Editing a minibinder against a fungal isochorismatase-like protein

The target is an isochorismatase-like domain-containing protein from Fungi incertae sedis.

Target sequence, possibly one domain of the protein: MSIQATPLPQSTAFFLCDIQERFRPHIWQYPHVVATANKMVQASKVLKVPLVVTEHVPKTFGTTAAELDVTTAVCCLSKTKFSMWTDQVKDLVLNKLQSKSAVLFGIESHVCVTQTALDLLRNNIDVYVLADGVSSINKDEVKIALKRLEQAGAIITSSESILFQMMVDSTHEQFKAISKLVKDSKEASAAALETFGPNL

Starting binder sequence: MGEPLDESRYDVRFRFRLTRRDGNRIVFLYDAARDRLKMFYRFPDEPFRLYQELPAGSAAMRAYLRILFQREPDRLDELLALLAEYR

Every structure and outcome here is a computed prediction, and none rests on a binding measurement.

1. What does R20Y/F43Q do to the starting binder, the initial reference? Result: it is predicted to impair binding severely. In the reference, binder R20 on strand 1 forms a salt bridge with target E67 and rests on A66, though it also lies near the like-charged target R24. Binder F43, in a loop, covers target E21, R22 and P25. The variant has no reliable placement, and either the lost charge or the lost ring could be responsible.

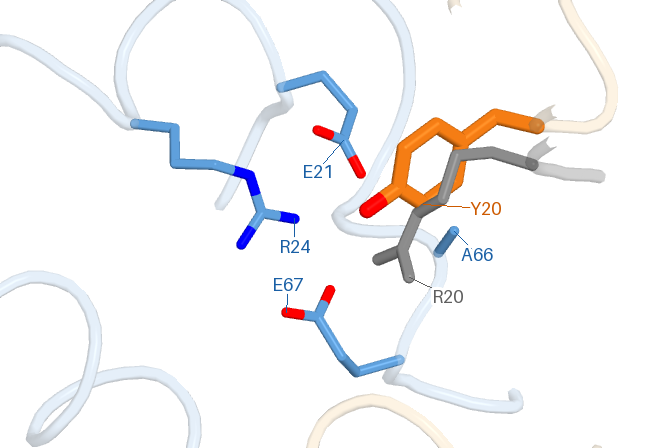
R20Y, laid onto the reference's pose near target E21, R24, A66 and E67, with the old side chain gray, the new one orange and target residues blue. Only one of the repeated predictions is pictured each time, with dashes for its possible hydrogen bonds; some don't hold up in repeat predictions, and the text doesn't count them.

2. How does R20N/R71Y fare? Result: it scores below the reference. Binder R71, in the loop after helix 1, pairs with target D69 and hydrogen-bonds to the backbone of target A66. Both edits thus remove a positive charge facing the same acidic target loop, a plausible cost, although the new pose is too uncertain to interpret.

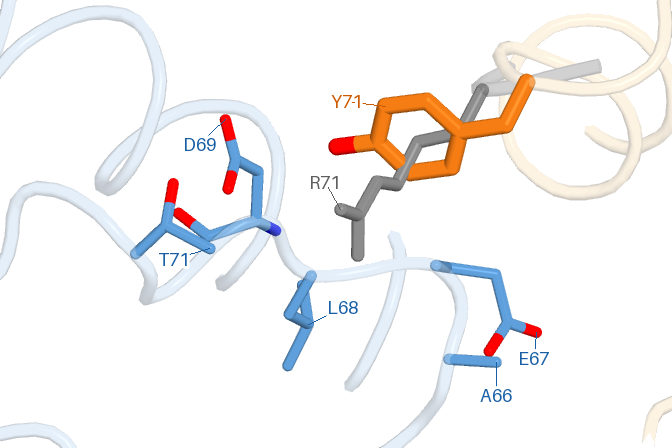
R71Y beside target A66, E67, L68 and D69.

3. What follows from R17D/L68T? Result: computed binding goes up, and this becomes the reference. Binder position 17, on strand 1, has no lasting target contact in either form. On helix 1, L68 lay against target E67, which the smaller, polar T68 only grazes. The binder shifts: its Y51 gains a hydrogen bond to target R24 and contact with Y30, its Q52 moves from target F196 to P31, and its I67 leaves target A188. The gain may come from this reseating, but neither edit is tested alone.

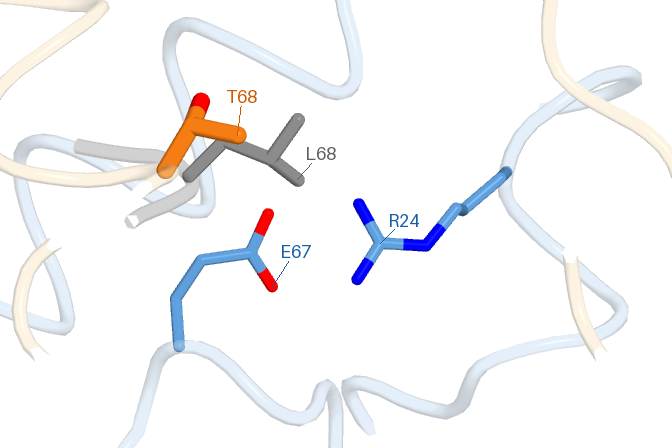
L68T with target R24 and E67.

4. What is the effect of Y51G/I67F? Result: the variant ranks far lower, with no dependable pose. Binder Y51, on strand 4, spans target R24, Y30 and P31, while binder I67 on helix 1 fits against target A35, N38 and E67. Glycine removes a broad contact surface and may loosen the strand, and phenylalanine may crowd the space that isoleucine fills.

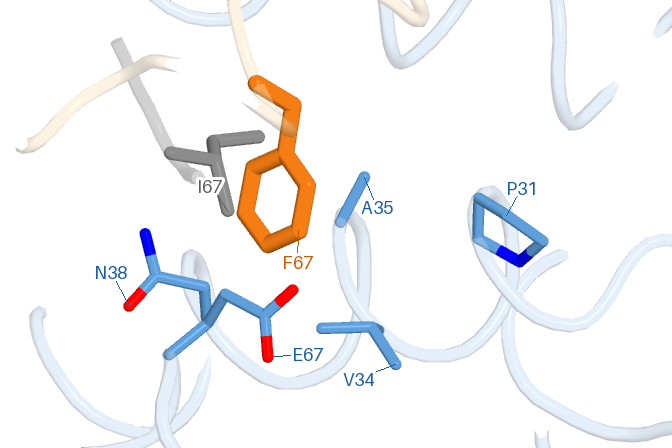
I67F among target P31, V34, A35, N38 and E67.

5. What happens with Y41K/E46R? Result: computed binding drops sharply. Binder Y41, on strand 3, hydrogen-bonds to target E21 and leans on R24, and binder loop residue E46 forms a salt bridge with target R22. The new contacts cannot be trusted, but both edits put positive charge where target arginines wait, so repulsion is a reasonable suspect.

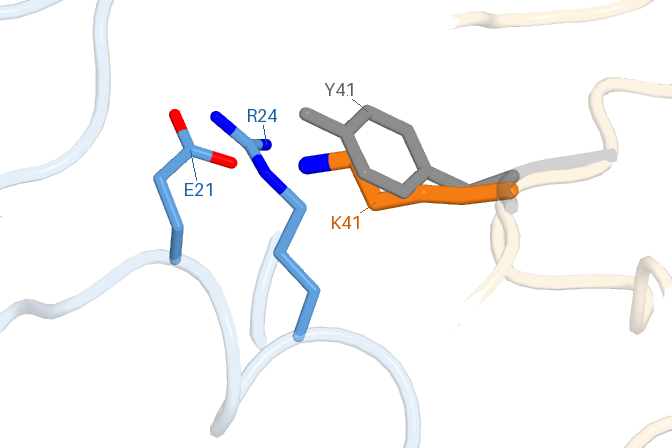
Y41K, laid onto the reference's pose beside target E21 and R24.

6. Where does Q52I/Y64K/Q70H rank? Result: it ranks far below the reference and has no settled pose. Binder Q52, on strand 4, touches target P31. Binder Y64, on helix 1, lies across target P31, H32, A35 and A188 and hydrogen-bonds to H32, while binder loop residue Q70 bonds to target N38 and the E67 backbone. Lysine seems a poor match for the largely nonpolar patch under Y64, though the other edits may contribute.

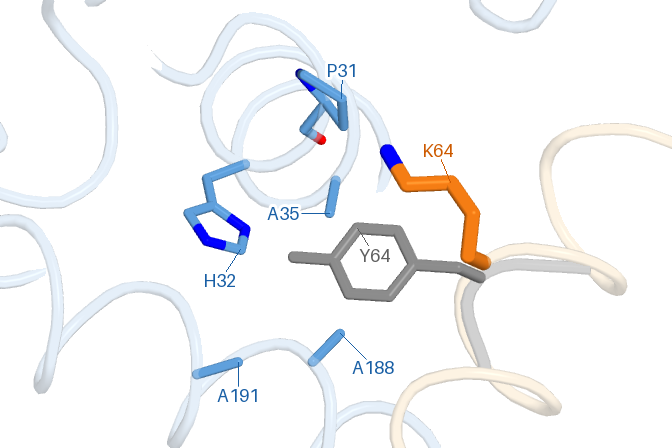
Y64K, laid onto the reference's pose near target P31, H32, A35, A188 and A191.

7. What does F43Y/A59K/R66Y bring? Result: it is predicted to impair binding greatly. F43Y adds a hydroxyl to the ring covering target E21, R22 and P25. On binder helix 1, A59 sits against target E187 and R66 hydrogen-bonds to the backbone of target D184, and both give way to bulky replacements. With no trustworthy pose, the edits cannot be told apart.

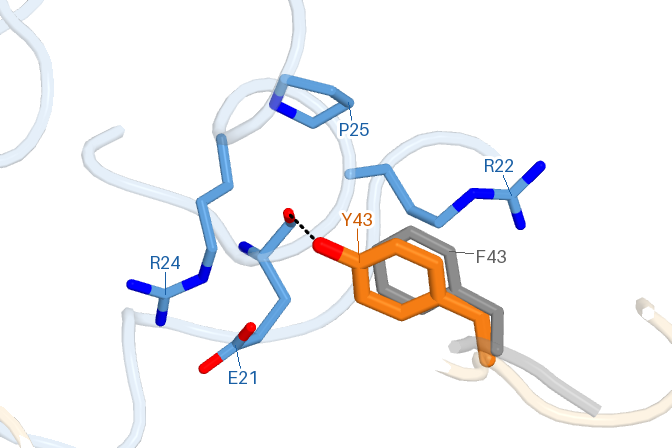
F43Y with target E21, R22, R24 and P25.

8. How does Y41N/E46D/R71H compare? Result: it scores far below the reference, and its placement is uncertain. Each edit shortens a binder side chain that makes a polar link: Y41 to target E21, E46 to target R22, and R71 to target D69 and the L68 backbone. Aspartate keeps the charge at position 46, so reach may matter too, but the loss could lie entirely with the other edits.

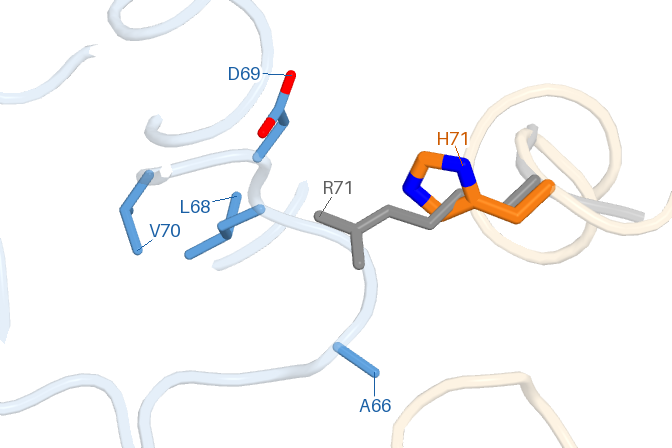
R71H, laid onto the reference's pose near target A66, L68, D69 and V70.

9. What comes of F43Y/L50E/A60V? Result: it is predicted to improve binding and is carried forward as the reference. Binder Y43 keeps the ring's contacts and adds hydrogen bonds to target R24 and to the side chain and backbone of E21. On helix 1, V60 rests against target E187, which alanine scarcely reached. Position 50, on strand 4, stays clear of the target. Elsewhere, binder R49 meets target P25, while binder R20 loses its salt bridge to E67 and Y41 its bond to E21. Y43 and V60 are plausible contributors, and the loss in step 7 now seems more likely to involve A59K or R66Y.

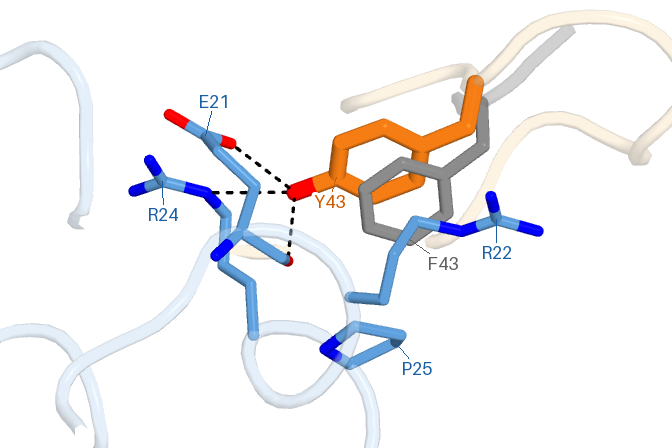
F43Y beside target E21, R22, R24 and P25.

10. What does A59K/Y64V/R71N do? Result: computed binding falls steeply, and no reliable pose emerges. Binder V64 lacks the ring that covered target P31, A35 and A188 and the hydroxyl that could bond to H32. Binder N71 cannot form a salt bridge with target D69. Binder K59 might in principle pair with target E187, but nothing here suggests a benefit.

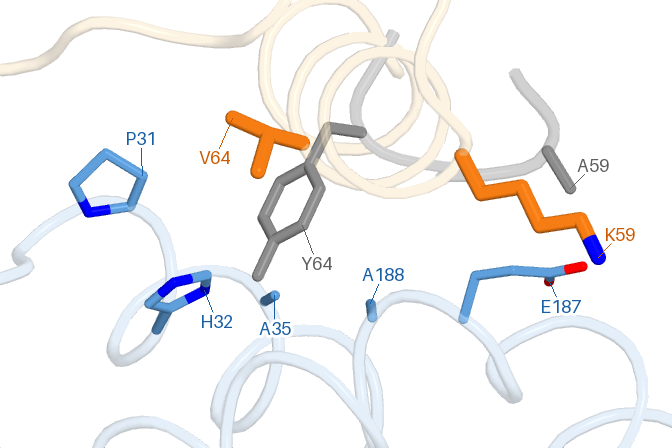
Y64V and A59K near target P31, H32, A35, E187 and A188.

11. How does R42Q/Y64L perform? Result: it ranks much lower. Binder position 42, on strand 3, makes no persistent target contact either way. Binder L64 touches target P31 and H32 but loses A35, A188 and the hydrogen bond to H32. Binder Y43 also loses its bonds to target E21, although Y41 regains one and R20 pairs with target E67 again. The likeliest reading is that leucine covers too little of the patch, though an indirect effect of R42Q remains possible.

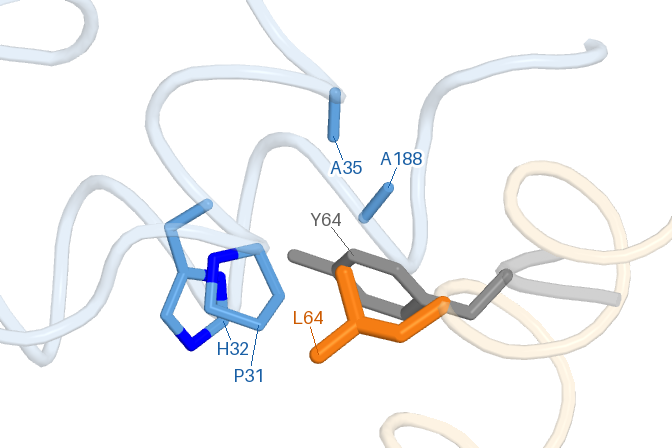
Y64L with target P31, H32, A35 and A188.

12. What is the outcome of P4V/D22N/E85R? Result: it scores about level with the reference, which is retained. Binder positions 4, in a loop, and 85, on helix 2, have no stable target contact. D22N removes a negative loop charge near target E21, leaving N22 to brush target E21 and A66. Binder N24 gains a hydrogen bond to E21, while binder R71 lies less closely against target D69. Easing the apparent repulsion brings no net gain in this combination.

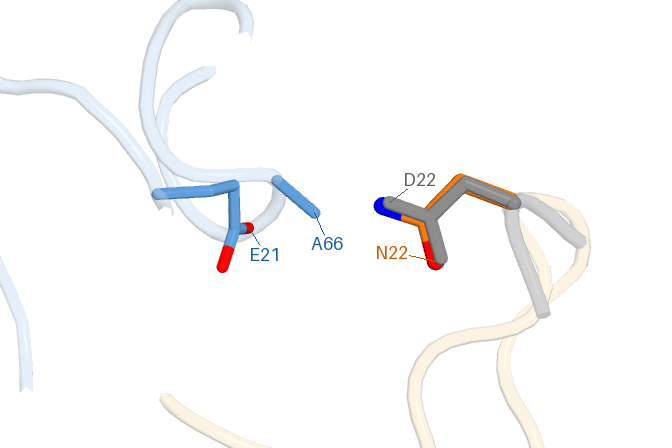
D22N beside target E21 and A66.

13. What happens with A59K/R71I? Result: computed binding goes down by a wide margin, with the pose unresolved. Binder I71 can reproduce neither arginine's salt bridge to target D69 nor its hydrogen bond to the L68 backbone. Binder K59 again puts a long side chain where alanine already meets target E187. Both positions have been changed only alongside others, so their shares are unknown.

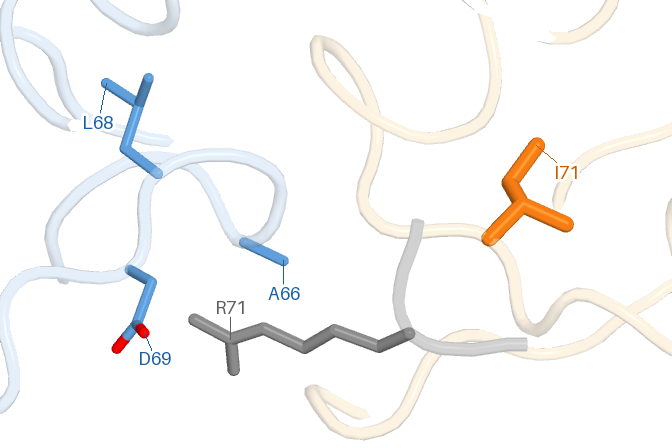
R71I, laid onto the reference's pose near target A66, L68 and D69.

14. Where does A32G/P44G/E72Y land? Result: it scores above the reference and replaces it. All three are binder loop positions without sustained target contact before or after. Binder R20 leaves target A66 and forms a salt bridge with E21, and binder Y41 bonds to E21 and touches P25. Binder Y43 gives up its bonds to E21 and now bonds to the backbone of target G62. A more flexible G44 might let its neighbor resettle, but the contacts do not establish the cause of the gain.

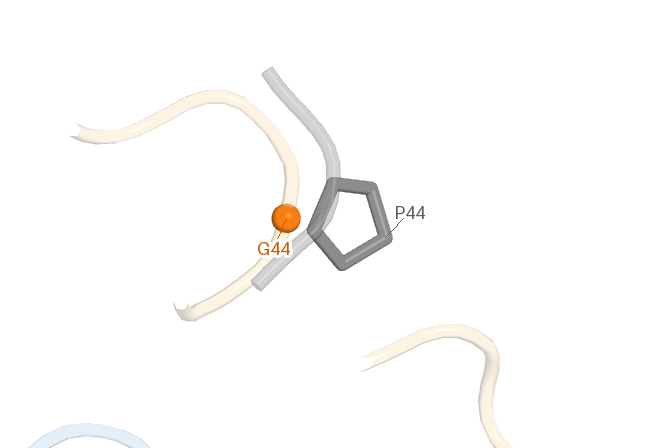
P44G, with no target residue close enough to be drawn.

15. What does Y43V/E46I/R66Y change? Result: it is predicted to impair binding heavily. Binder V43 still touches target E21 and R22 but no longer reaches G62. Binder I46 gives up the salt bridge to target R22 for glancing contact with R22, P25 and H26, and binder Y66 loses arginine's faint touch on target D184. Binder Y41 and Y51 also lose target P25, and R49 loses H26. Nonpolar replacements appear unable to hold this polar region.

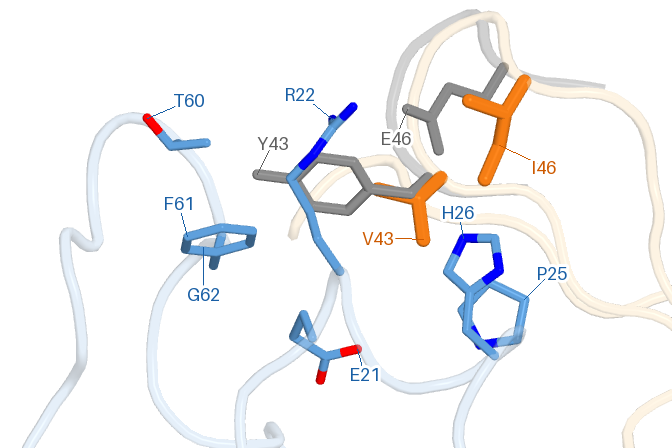
Y43V and E46I near target E21, R22, P25, H26, T60, F61 and G62.

16. What is the effect of Y43F/V60A? Result: this reversal of two edits from step 9 ranks lower. Binder F43 keeps contact with target E21, R22 and G62 but lacks the hydroxyl for the G62 backbone bond, and binder A60 hardly reaches target E187. A new bond from binder Y64 to the backbone of target A188 does not make up the difference. This supports Y43 and V60 as a pair without separating them.

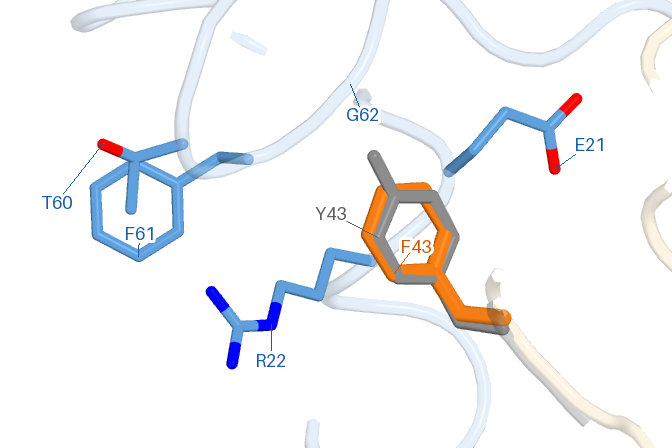
Y43F with target E21, R22, T60, F61 and G62.

17. How does Y41W/Y64F/Q70H fare? Result: it scores far below the reference. Binder W41 keeps target R24 but loses P25 and the bond to E21. Binder F64 covers the same patch as tyrosine without bonding to target H32. Binder H70 only skims target A66, E67 and D69, losing the bonds to N38 and the E67 backbone. Binder Y43 also leaves target G62 and R49 leaves H26, while Y51 gains a bond to R24 and contact with Y30. Ring contact alone seems unable to replace the lost hydrogen bonds.

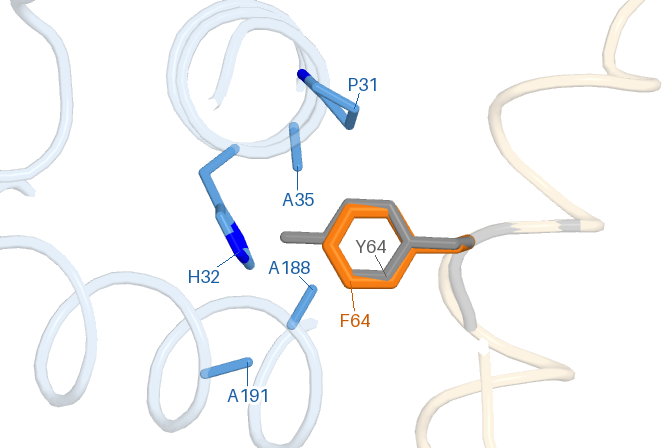
Y64F among target P31, H32, A35, A188 and A191.

The best design comes from step 14 and carries R17D/A32G/F43Y/P44G/L50E/A60V/L68T/E72Y. It ranks far above the start, and its predicted interface is confident.

Final binder sequence: MGEPLDESRYDVRFRFDLTRRDGNRIVFLYDGARDRLKMFYRYGDEPFREYQELPAGSAVMRAYLRITFQRYPDRLDELLALLAEYR

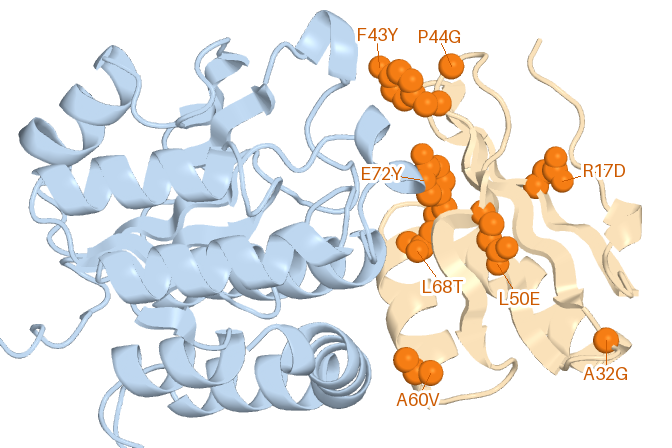
The whole final complex, with the target pale blue, the binder pale orange and side chains that differ from the start as orange spheres.

What does this target want from a binder? Around target E21 to P25, the predictions favor tyrosines at binder 41, 43 and 51, which supply broad rings and, at 41 and 43, hydrogen bonds to target E21 and the G62 backbone. Matching charges flank them, with binder R20 facing target E21 and binder E46 facing target R22.

Over target P31, H32, A35 and A188, the predictions favor binder Y64 for both its ring and its hydroxyl, with I67 alongside. Against target E187, they favor compact side chains, binder A59 and V60. Near target N38 and the A66 to D69 loop, they favor the long hydrogen-bond donors Q70 and R71 on the binder.

The predictions disfavor variants that replace those tyrosines with nonaromatic residues, strip their hydroxyls, put positive charge opposite target R22 or R24, place lysine at binder 59, or replace binder R20, R66, Q70 or R71. Every step combines edits, so these preferences are inferences about individual positions. Changes just outside the contact surface are also worth exploring, since they can accompany a better predicted fit.